# Minibinder mutations against a bacterial DUF4286 family protein

The target was a bacterial DUF4286 family protein.

Target sequence: MVSYEVRVEVREDLMPDFERYMTGKHLPEILATGCFQAIRFERREDGAYRSRYEAASRADLDRYLSDHTPRFRADFMAHFPEGCTVSREVWDELARFS

Starting binder: SKEFAKRITNRILELFEQLGEIRKEEHHHHHHHHHHHHHLIKEILDAIKSLLEMLRKSKGVSEDMLKNLYSYYEDEMEIFRKR

Structure prediction before any mutation:
């Protein structure tokens, strides 16, 4: 399992619109691509945000990054042209305990 | 101007979308002429880079927007270099 992590720092006045956009449109549409088994959208106590996309394989993540991210990034930039700082990381899952 | 910067930004976003569509088509067609699409992808990336430089010099968009767009370009170049 490979996890794709996107962190977003959002200007305070945009937070309600950002949360509404992410949960109502952006993340549901990304899930609908079939590239990910699950998406978790989280907020840190200080107001920073994180989306964690769980892909079954690196190939699924690579397909998403190649074929789909361009249109989703374009849509994001159209809705939030300023006030958002984005970073991205990829994680390999080494173990899972429950 | 803001209108000029907005038009350039929209064009950059359109080029990113075209890039994704070309790659998606390659996956569906089993890459009979893979070398041909490689050249087209490079032309699109070069156009994006040129428009990014114009946008930066115009000073018509926020630093956040420029940072995000350059980061997207670097990601697409990395995919391109891997192939």
């Amino acid at each position: 399992m490979v996890s794709y992590e996107v962190r977003v720092e959002v200007r305070e006045d945009l937070m309600p619109d950002f949360e509404r956009y992410m949960t109502g449109k952006h993340l549901p549409e990304i899930l609908a691509t079939g590239c990910f088994q699950a998406i978790r959208f989280e907020r840190r106590e200080d107001g920073a945000y994180r989306s964690r996309y769980e892909a079954a394989s690196r190939a699924d993540l690579d397909r998403y990054l190649s074929d789909h991210t361009p249109r989703f990034r374009a849509d994001f930039m159209a809705h939030f042209p300023e006030g958002c700082t984005v970073s991205r990381e990829v994680w390999d899952e080494l173990a899972r305990f429950s | 101007s803001k209108e000029f910067a907005k038009r350039i930004t929209n064009r950059i976003l359109e080029l990113f979308e075209q890039l994704g569509e070309i790659r998606k088509e390659e996956h569906h067609h089993h890459h009979h002429h893979h070398h041909h699409h490689h050249h087209l992808i490079k032309e699109i990336l070069d156009a994006i880079k040129s428009l990014l430089e114009m946008l930066r010099k115009s000073k018509g968009v926020s630093e956040d927007m420029l940072k995000n767009l350059y980061s997207y370009y670097e990601d697409e170049m990395e995919i391109f270099r891997k192939r």

All structures and effects on binding described here came from computer prediction, not from laboratory measurement.

## The target's strand and the patch around its D67

The first candidate was N68→W, in the binder's third helix. The asparagine had packed against target M77 and hydrogen-bonded to the backbone of target C84, in a strand. Carrying this mutation, the binder was predicted to bind far worse than the parent sequence, the best design up to that point. No reliable bound arrangement emerged. The bulky indole probably could not fit where a compact amide had met the strand.

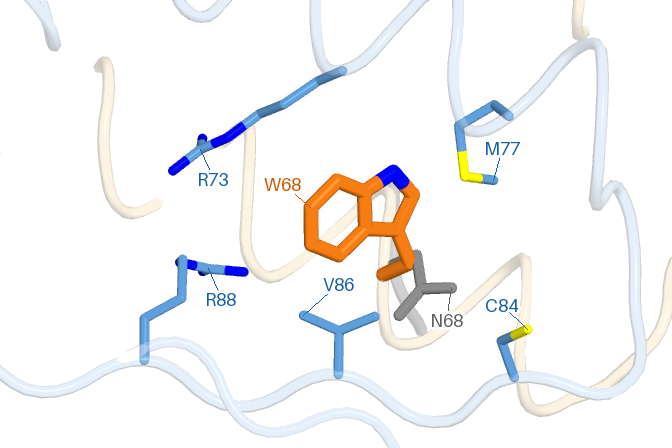
Binder N68→W near target M77, C84 and V86, with the old side chain in gray, the new one in orange and target residues in blue. Throughout, dashed lines are the polar contacts of just the one model drawn; a bond that most other predictions lack is treated as absent in the text.

K24→F, in the binder's first helix, replaced a lysine that rested on target D67 and sat near the like charge of target R71. So here was the deal with this variant: its modelled binding was weaker. The ring packed on target D67 and H68, but binder D64 lost its hydrogen bond to the backbone of target G83. An aromatic group may have been a poor match for this polar patch.

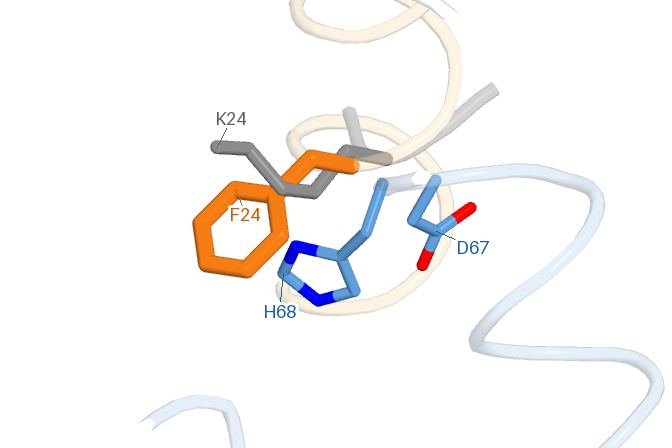
Binder K24→F beside target D67 and H68.

One turn along, H27→R replaced a histidine that hydrogen-bonded to target D67. With arginine included, the binder was expected to outbind the parent sequence. R27 formed a salt bridge with target D67 and packed against target R63. A longer, reliably positive side chain likely suited the carboxylate better than a mostly neutral histidine. The mutation was carried forward.

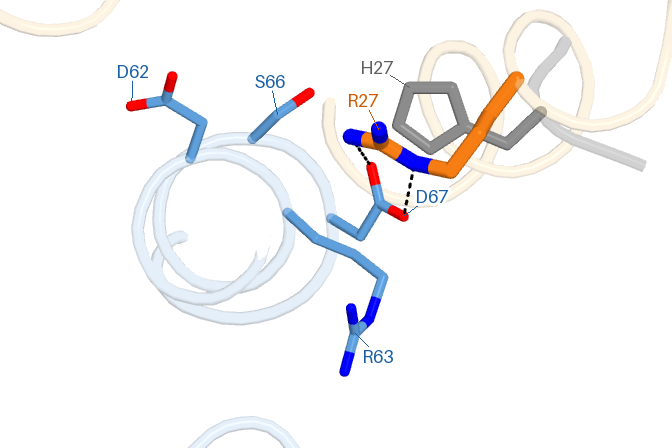
Binder H27→R with target R63, S66 and D67.

## Around target M77

M65→S changed a third-helix methionine that lay against target M77 and P81. The prediction placed this candidate above the parent sequence. Serine hydrogen-bonded to the backbone of target P81, and binder D64 gained a bond to the backbone of target C84, although binder N68 stopped packing on target M77. A smaller side chain may have let the helix settle more comfortably against the target's loop. S65 joined R27 in the parent sequence.

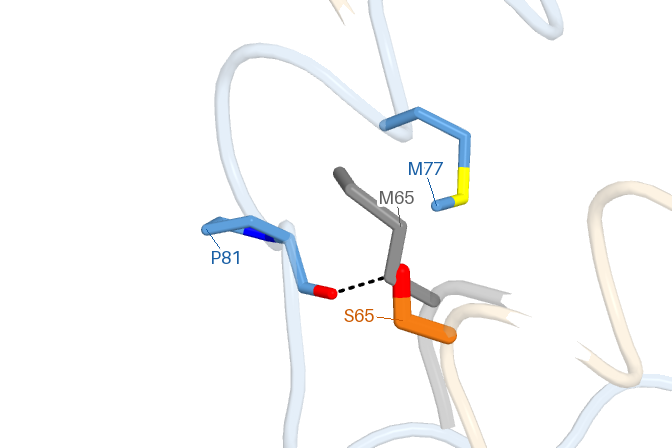
Binder M65→S next to target M77 and P81.

L13→A shortened a first-helix leucine that packed on target A74 and M77. When alanine was introduced, predicted binding weakened sharply. It still touched target A74 but no longer reached M77. Binder F16 took up contact with that methionine and binder S62 bonded to target E82, while binder D64 and N68 lost hydrogen bonds to the target backbone at G83 and C84. Leucine's hydrophobic bulk seemed to help position the wider interface.

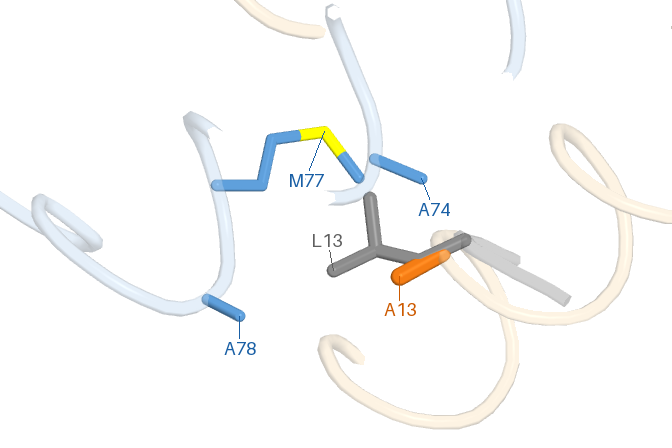
Binder L13→A facing target A74, M77 and A78.

## The charged contacts at target R73, R88 and D67

D75→Q removed the charge from a third-helix aspartate that formed salt bridges with target R73 and R88. For the binder carrying it, computed association was strongly disfavored relative to the parent sequence. Glutamine managed only a hydrogen bond to target R73, and binder Y72 lost its packing on target R88. A neutral, longer amide was probably a poor substitute for a carboxylate between positive groups.

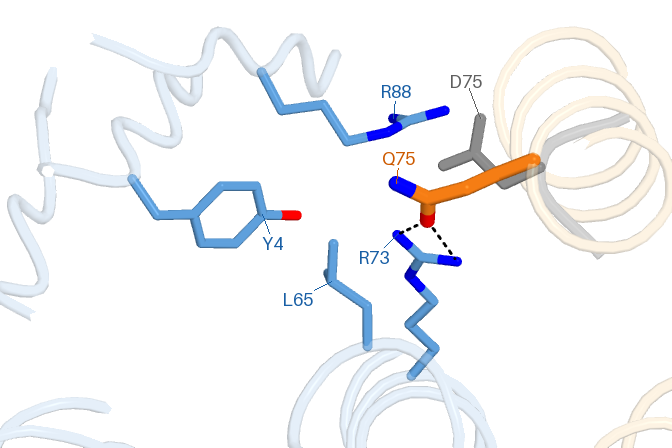
Binder D75→Q with target R73 and R88.

R27→M swapped out the binder arginine that packed on target R63 and D67 and paired with the latter's charge. Carrying methionine, the binder was predicted to bind much worse than the parent sequence. The new side chain only grazed target D67. Methionine is also long and flexible, so the result suggested that arginine's charged tip mattered more than reach alone.

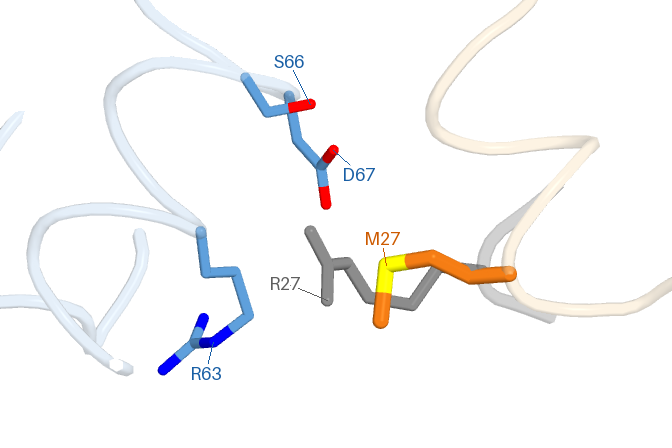
Binder R27→M near target R63, S66 and D67.

E76→D shortened a third-helix glutamate that, in the parent sequence, made a salt bridge with target R73. Here the deal was weaker predicted binding. Aspartate held no consistent contact with the target. The charge was unchanged, so the likely problem was that a side chain one methylene shorter could not reach the arginine.

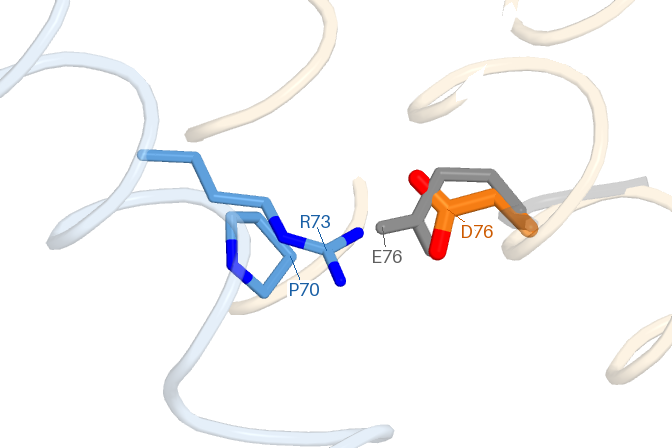
Binder E76→D near target P70 and R73.

S71→W replaced a third-helix serine that hydrogen-bonded to target R88. As long as tryptophan was included, the binder was expected to underperform the parent sequence. The indole packed on target R73, V86 and R88, but the hydrogen bond disappeared, as did the packing of binder Y72 on target R88. The added surface apparently did not repay the disruption around that arginine.

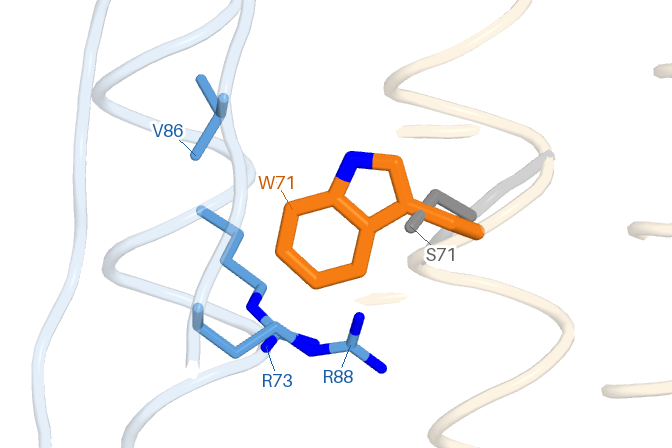
Binder S71→W with target R73, V86 and R88.

## Along the target's helical face

G20→S added a side chain to the binder's first helix, where glycine had only brushed target S66, D67 and P70. The calculation put this candidate above the parent sequence, and the mutation was kept. Serine packed on target D67 and P70, binder E17 gained contact with that proline, and binder R23 hydrogen-bonded to the side chain and backbone of target S66. Meanwhile, binder D64 lost its bond to target C84, and binder Y72 came off target M77. Serine may have filled a small gap, and replacing flexible glycine could also have steadied the helix.

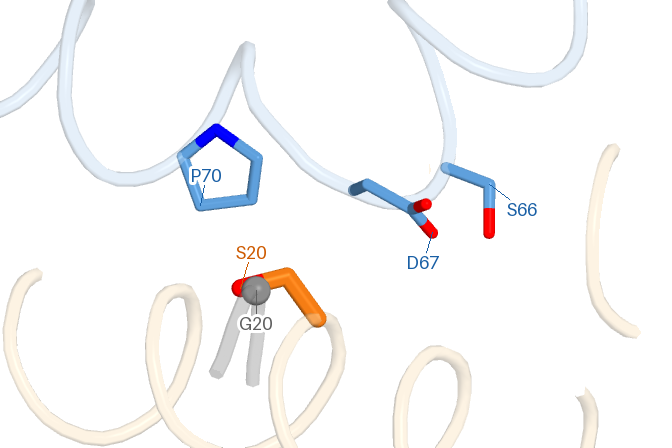
Binder G20→S facing target S66, D67 and P70.

## The target's strand and the loop before it

N68→S trimmed the binder asparagine, which by now hydrogen-bonded to the backbone of target C84 and V86 and packed on V86. With serine introduced, modelled binding fell steeply. The side chain made just a glancing contact with target M77, and binder Y72 lost its packing on target R88. Serine was probably too short to reach the strand, and it lacked the amide's separate donor and acceptor groups.

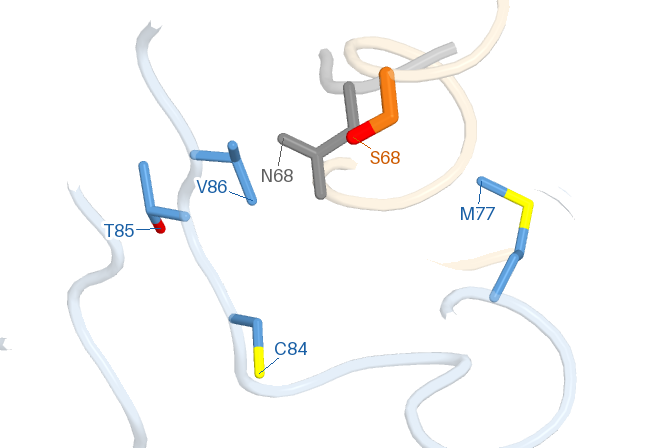
Binder N68→S with target M77, C84, T85 and V86.

S65→V replaced the binder serine that bonded to the backbone of target P81. For this candidate, predicted association was on par with the parent sequence, so serine stayed. Valine packed on target E82 and gave up the hydrogen bond. That suggested the earlier gain over methionine owed more to compact size than to the hydroxyl itself.

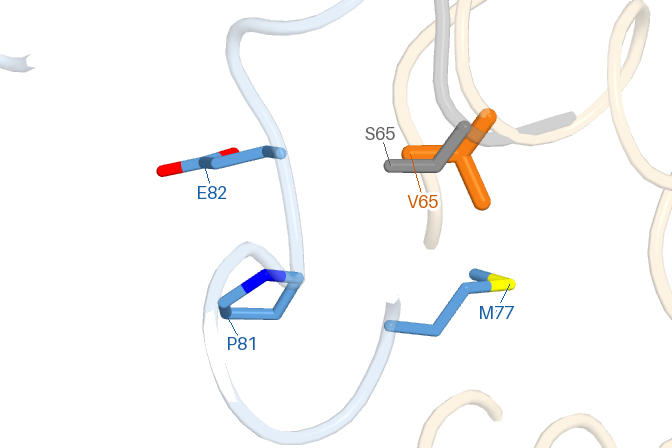
Binder S65→V near target M77, P81 and E82.

N68→K put a long, positive side chain in place of the binder amide that held the backbone of target C84 and V86. Carrying lysine, the binder was computed to bind far worse than the parent sequence. It packed on target M77 and still bonded to C84, but lost V86. The first helix also traded contacts: binder L13 picked up target A78, and binder F16 and L19 met target P70, while binder E17 and S20 left that proline and S20 left target D67. Together with tryptophan and serine, this pointed to a need for asparagine's particular length and bonding geometry.

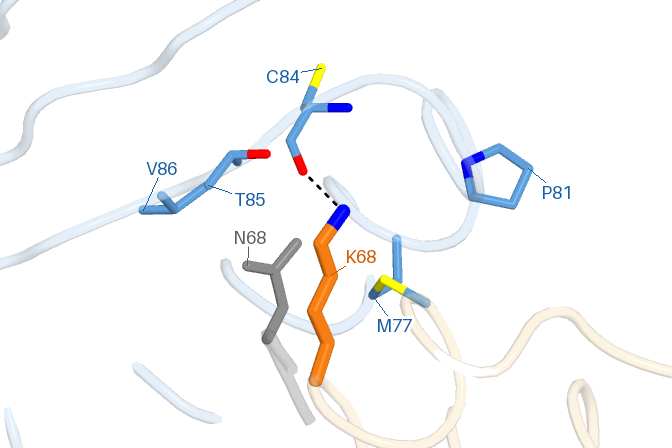
Binder N68→K with target M77, C84 and V86.

## The binder's face toward target R73 and R71

D75→E lengthened the binder aspartate that bridged target R73 and R88. The deal with this variant was that it was predicted to bind worse. Glutamate kept the salt bridges to the same arginines, so the contacts alone did not explain the drop. Its extra flexibility or a less comfortable fit may have been responsible. Since glutamine had cost more, charge and length both seemed to matter.

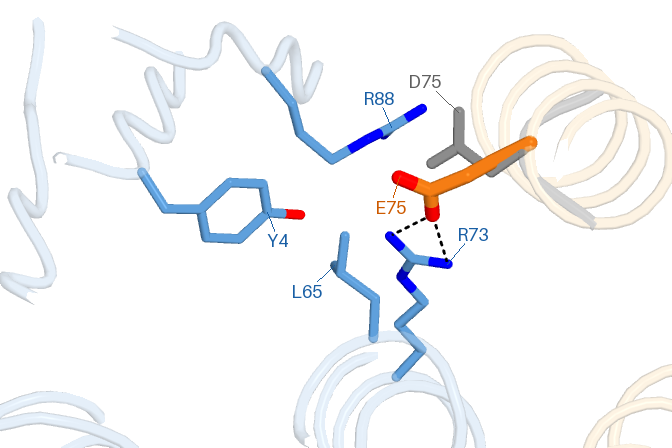
Binder D75→E with target R73 and R88.

Y72→E replaced a third-helix tyrosine that packed against target R73 and R88. With glutamate included, the binder was expected to fall far short of the parent sequence. The model could not place it on the target with confidence. An acid might have looked attractive beside arginines, but they probably needed the broad, flat ring to lie against.

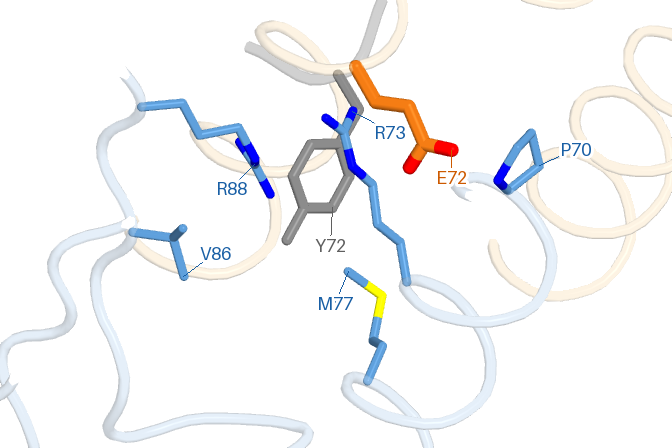
Binder Y72→E with target R73, M77 and R88.

E17→F changed a first-helix glutamate that packed on target P70 and R71. The prediction placed this candidate below the parent sequence. Phenylalanine kept the contact with target R71 but lost P70. Although the glutamate had made no salt bridge, its negative charge and flexibility may have suited the arginine's surroundings better than a rigid hydrophobic ring.

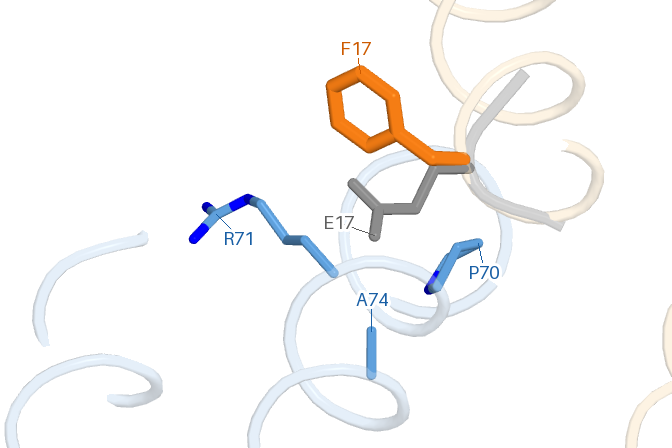
Binder E17→F near target P70, R71 and A74.

## Target M77 and the flanking charged side chains

L69→I altered the branching of a third-helix leucine that packed on target M77. When isoleucine was introduced, predicted binding stayed about the same, and leucine was retained. Isoleucine still touched the methionine, so a similar hydrophobic volume seemed sufficient. The first helix traded contacts just as it had with N68→K, suggesting that this rearrangement was not itself the cause of that candidate's large drop.

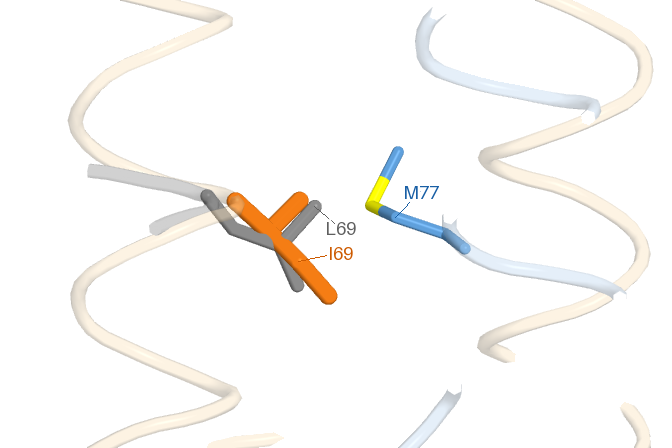
Binder L69→I against target M77.

Y72→R put a positive side chain where the binder's ring had rested on target R73 and R88. For the binder carrying it, modelled association was heavily disfavored relative to the parent sequence. No trustworthy complex was obtained. Repulsion from the target arginines could have contributed, but glutamate had fared similarly, making loss of the aromatic ring the simpler shared explanation.

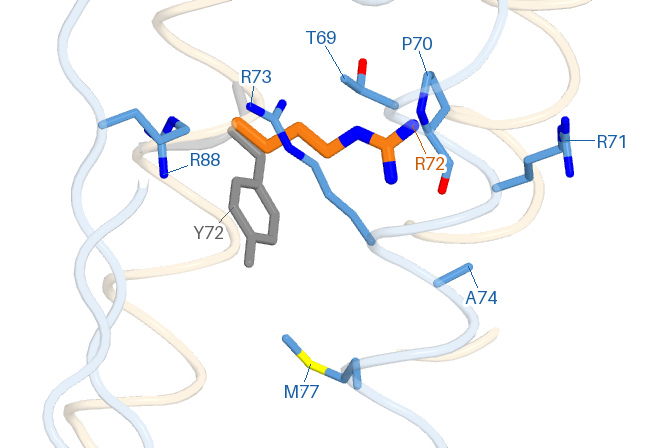
Binder Y72→R, overlaid on the parent sequence's pose, with target R73, M77 and R88.

K24→E reversed the charge of the binder lysine resting on target D67. Carrying glutamate, the binder was predicted to bind much like the parent sequence, which therefore kept its lysine. The new side chain only skimmed target D67 and H68, and the first helix made the same contact trade seen with L69→I. The sign of the charge seemed unimportant here, though the phenylalanine result suggested a preference for a flexible, polar residue.

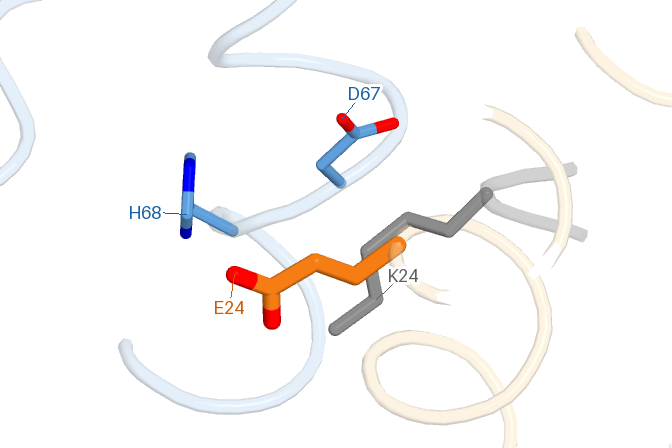
Binder K24→E beside target D67 and H68.

## The assembled interface

The best design overall combined H27→R, M65→S and G20→S. It was predicted to bind far better than the starting binder, with a confidently modelled interface.

Final binder: SKEFAKRITNRILELFEQLSEIRKEERHHHHHHHHHHHHLIKEILDAIKSLLEMLRKSKGVSEDSLKNLYSYYEDEMEIFRKR

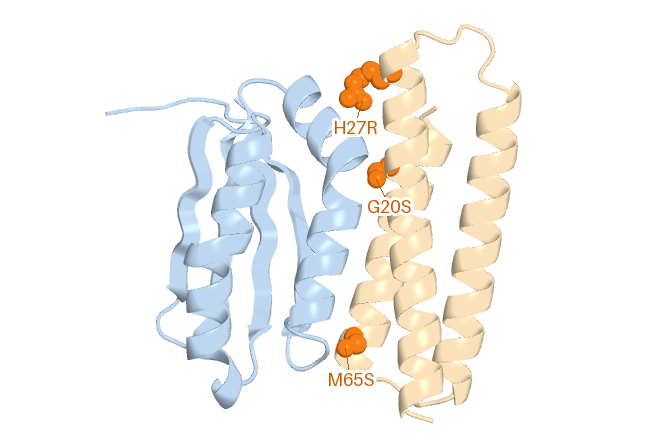
The whole final complex, with the target in pale blue, the binder in pale orange and the side chains that differ from the start as orange spheres.

On the binder's third helix, the predictions favored N68 to hydrogen-bond with the target's strand backbone at C84 and V86, the ring of Y72 to pack against target R73 and R88, and the short acid D75 to pair with those arginines. Nearby, small polar S71 was preferred to tryptophan, and E76 to the shorter aspartate, although its salt bridge was not a steady feature of the final model. Binder position 65 suited a compact residue, serine or valine, and position 69 accepted leucine or isoleucine against target M77.

On the binder's first helix, the predictions favored the hydrophobic bulk of L13 over target A74 and M77, positive R27 opposite target D67, and serine over glycine at position 20. Glutamate was preferred at position 17, while position 24 tolerated either charge.

The changes to avoid, by these predictions, were replacing binder N68 or Y72, shrinking L13, removing the charge from R27 or D75, and lengthening D75. Large aromatics at binder positions 17, 24, 68 and 71 were all disfavored, even where they added contact with the target.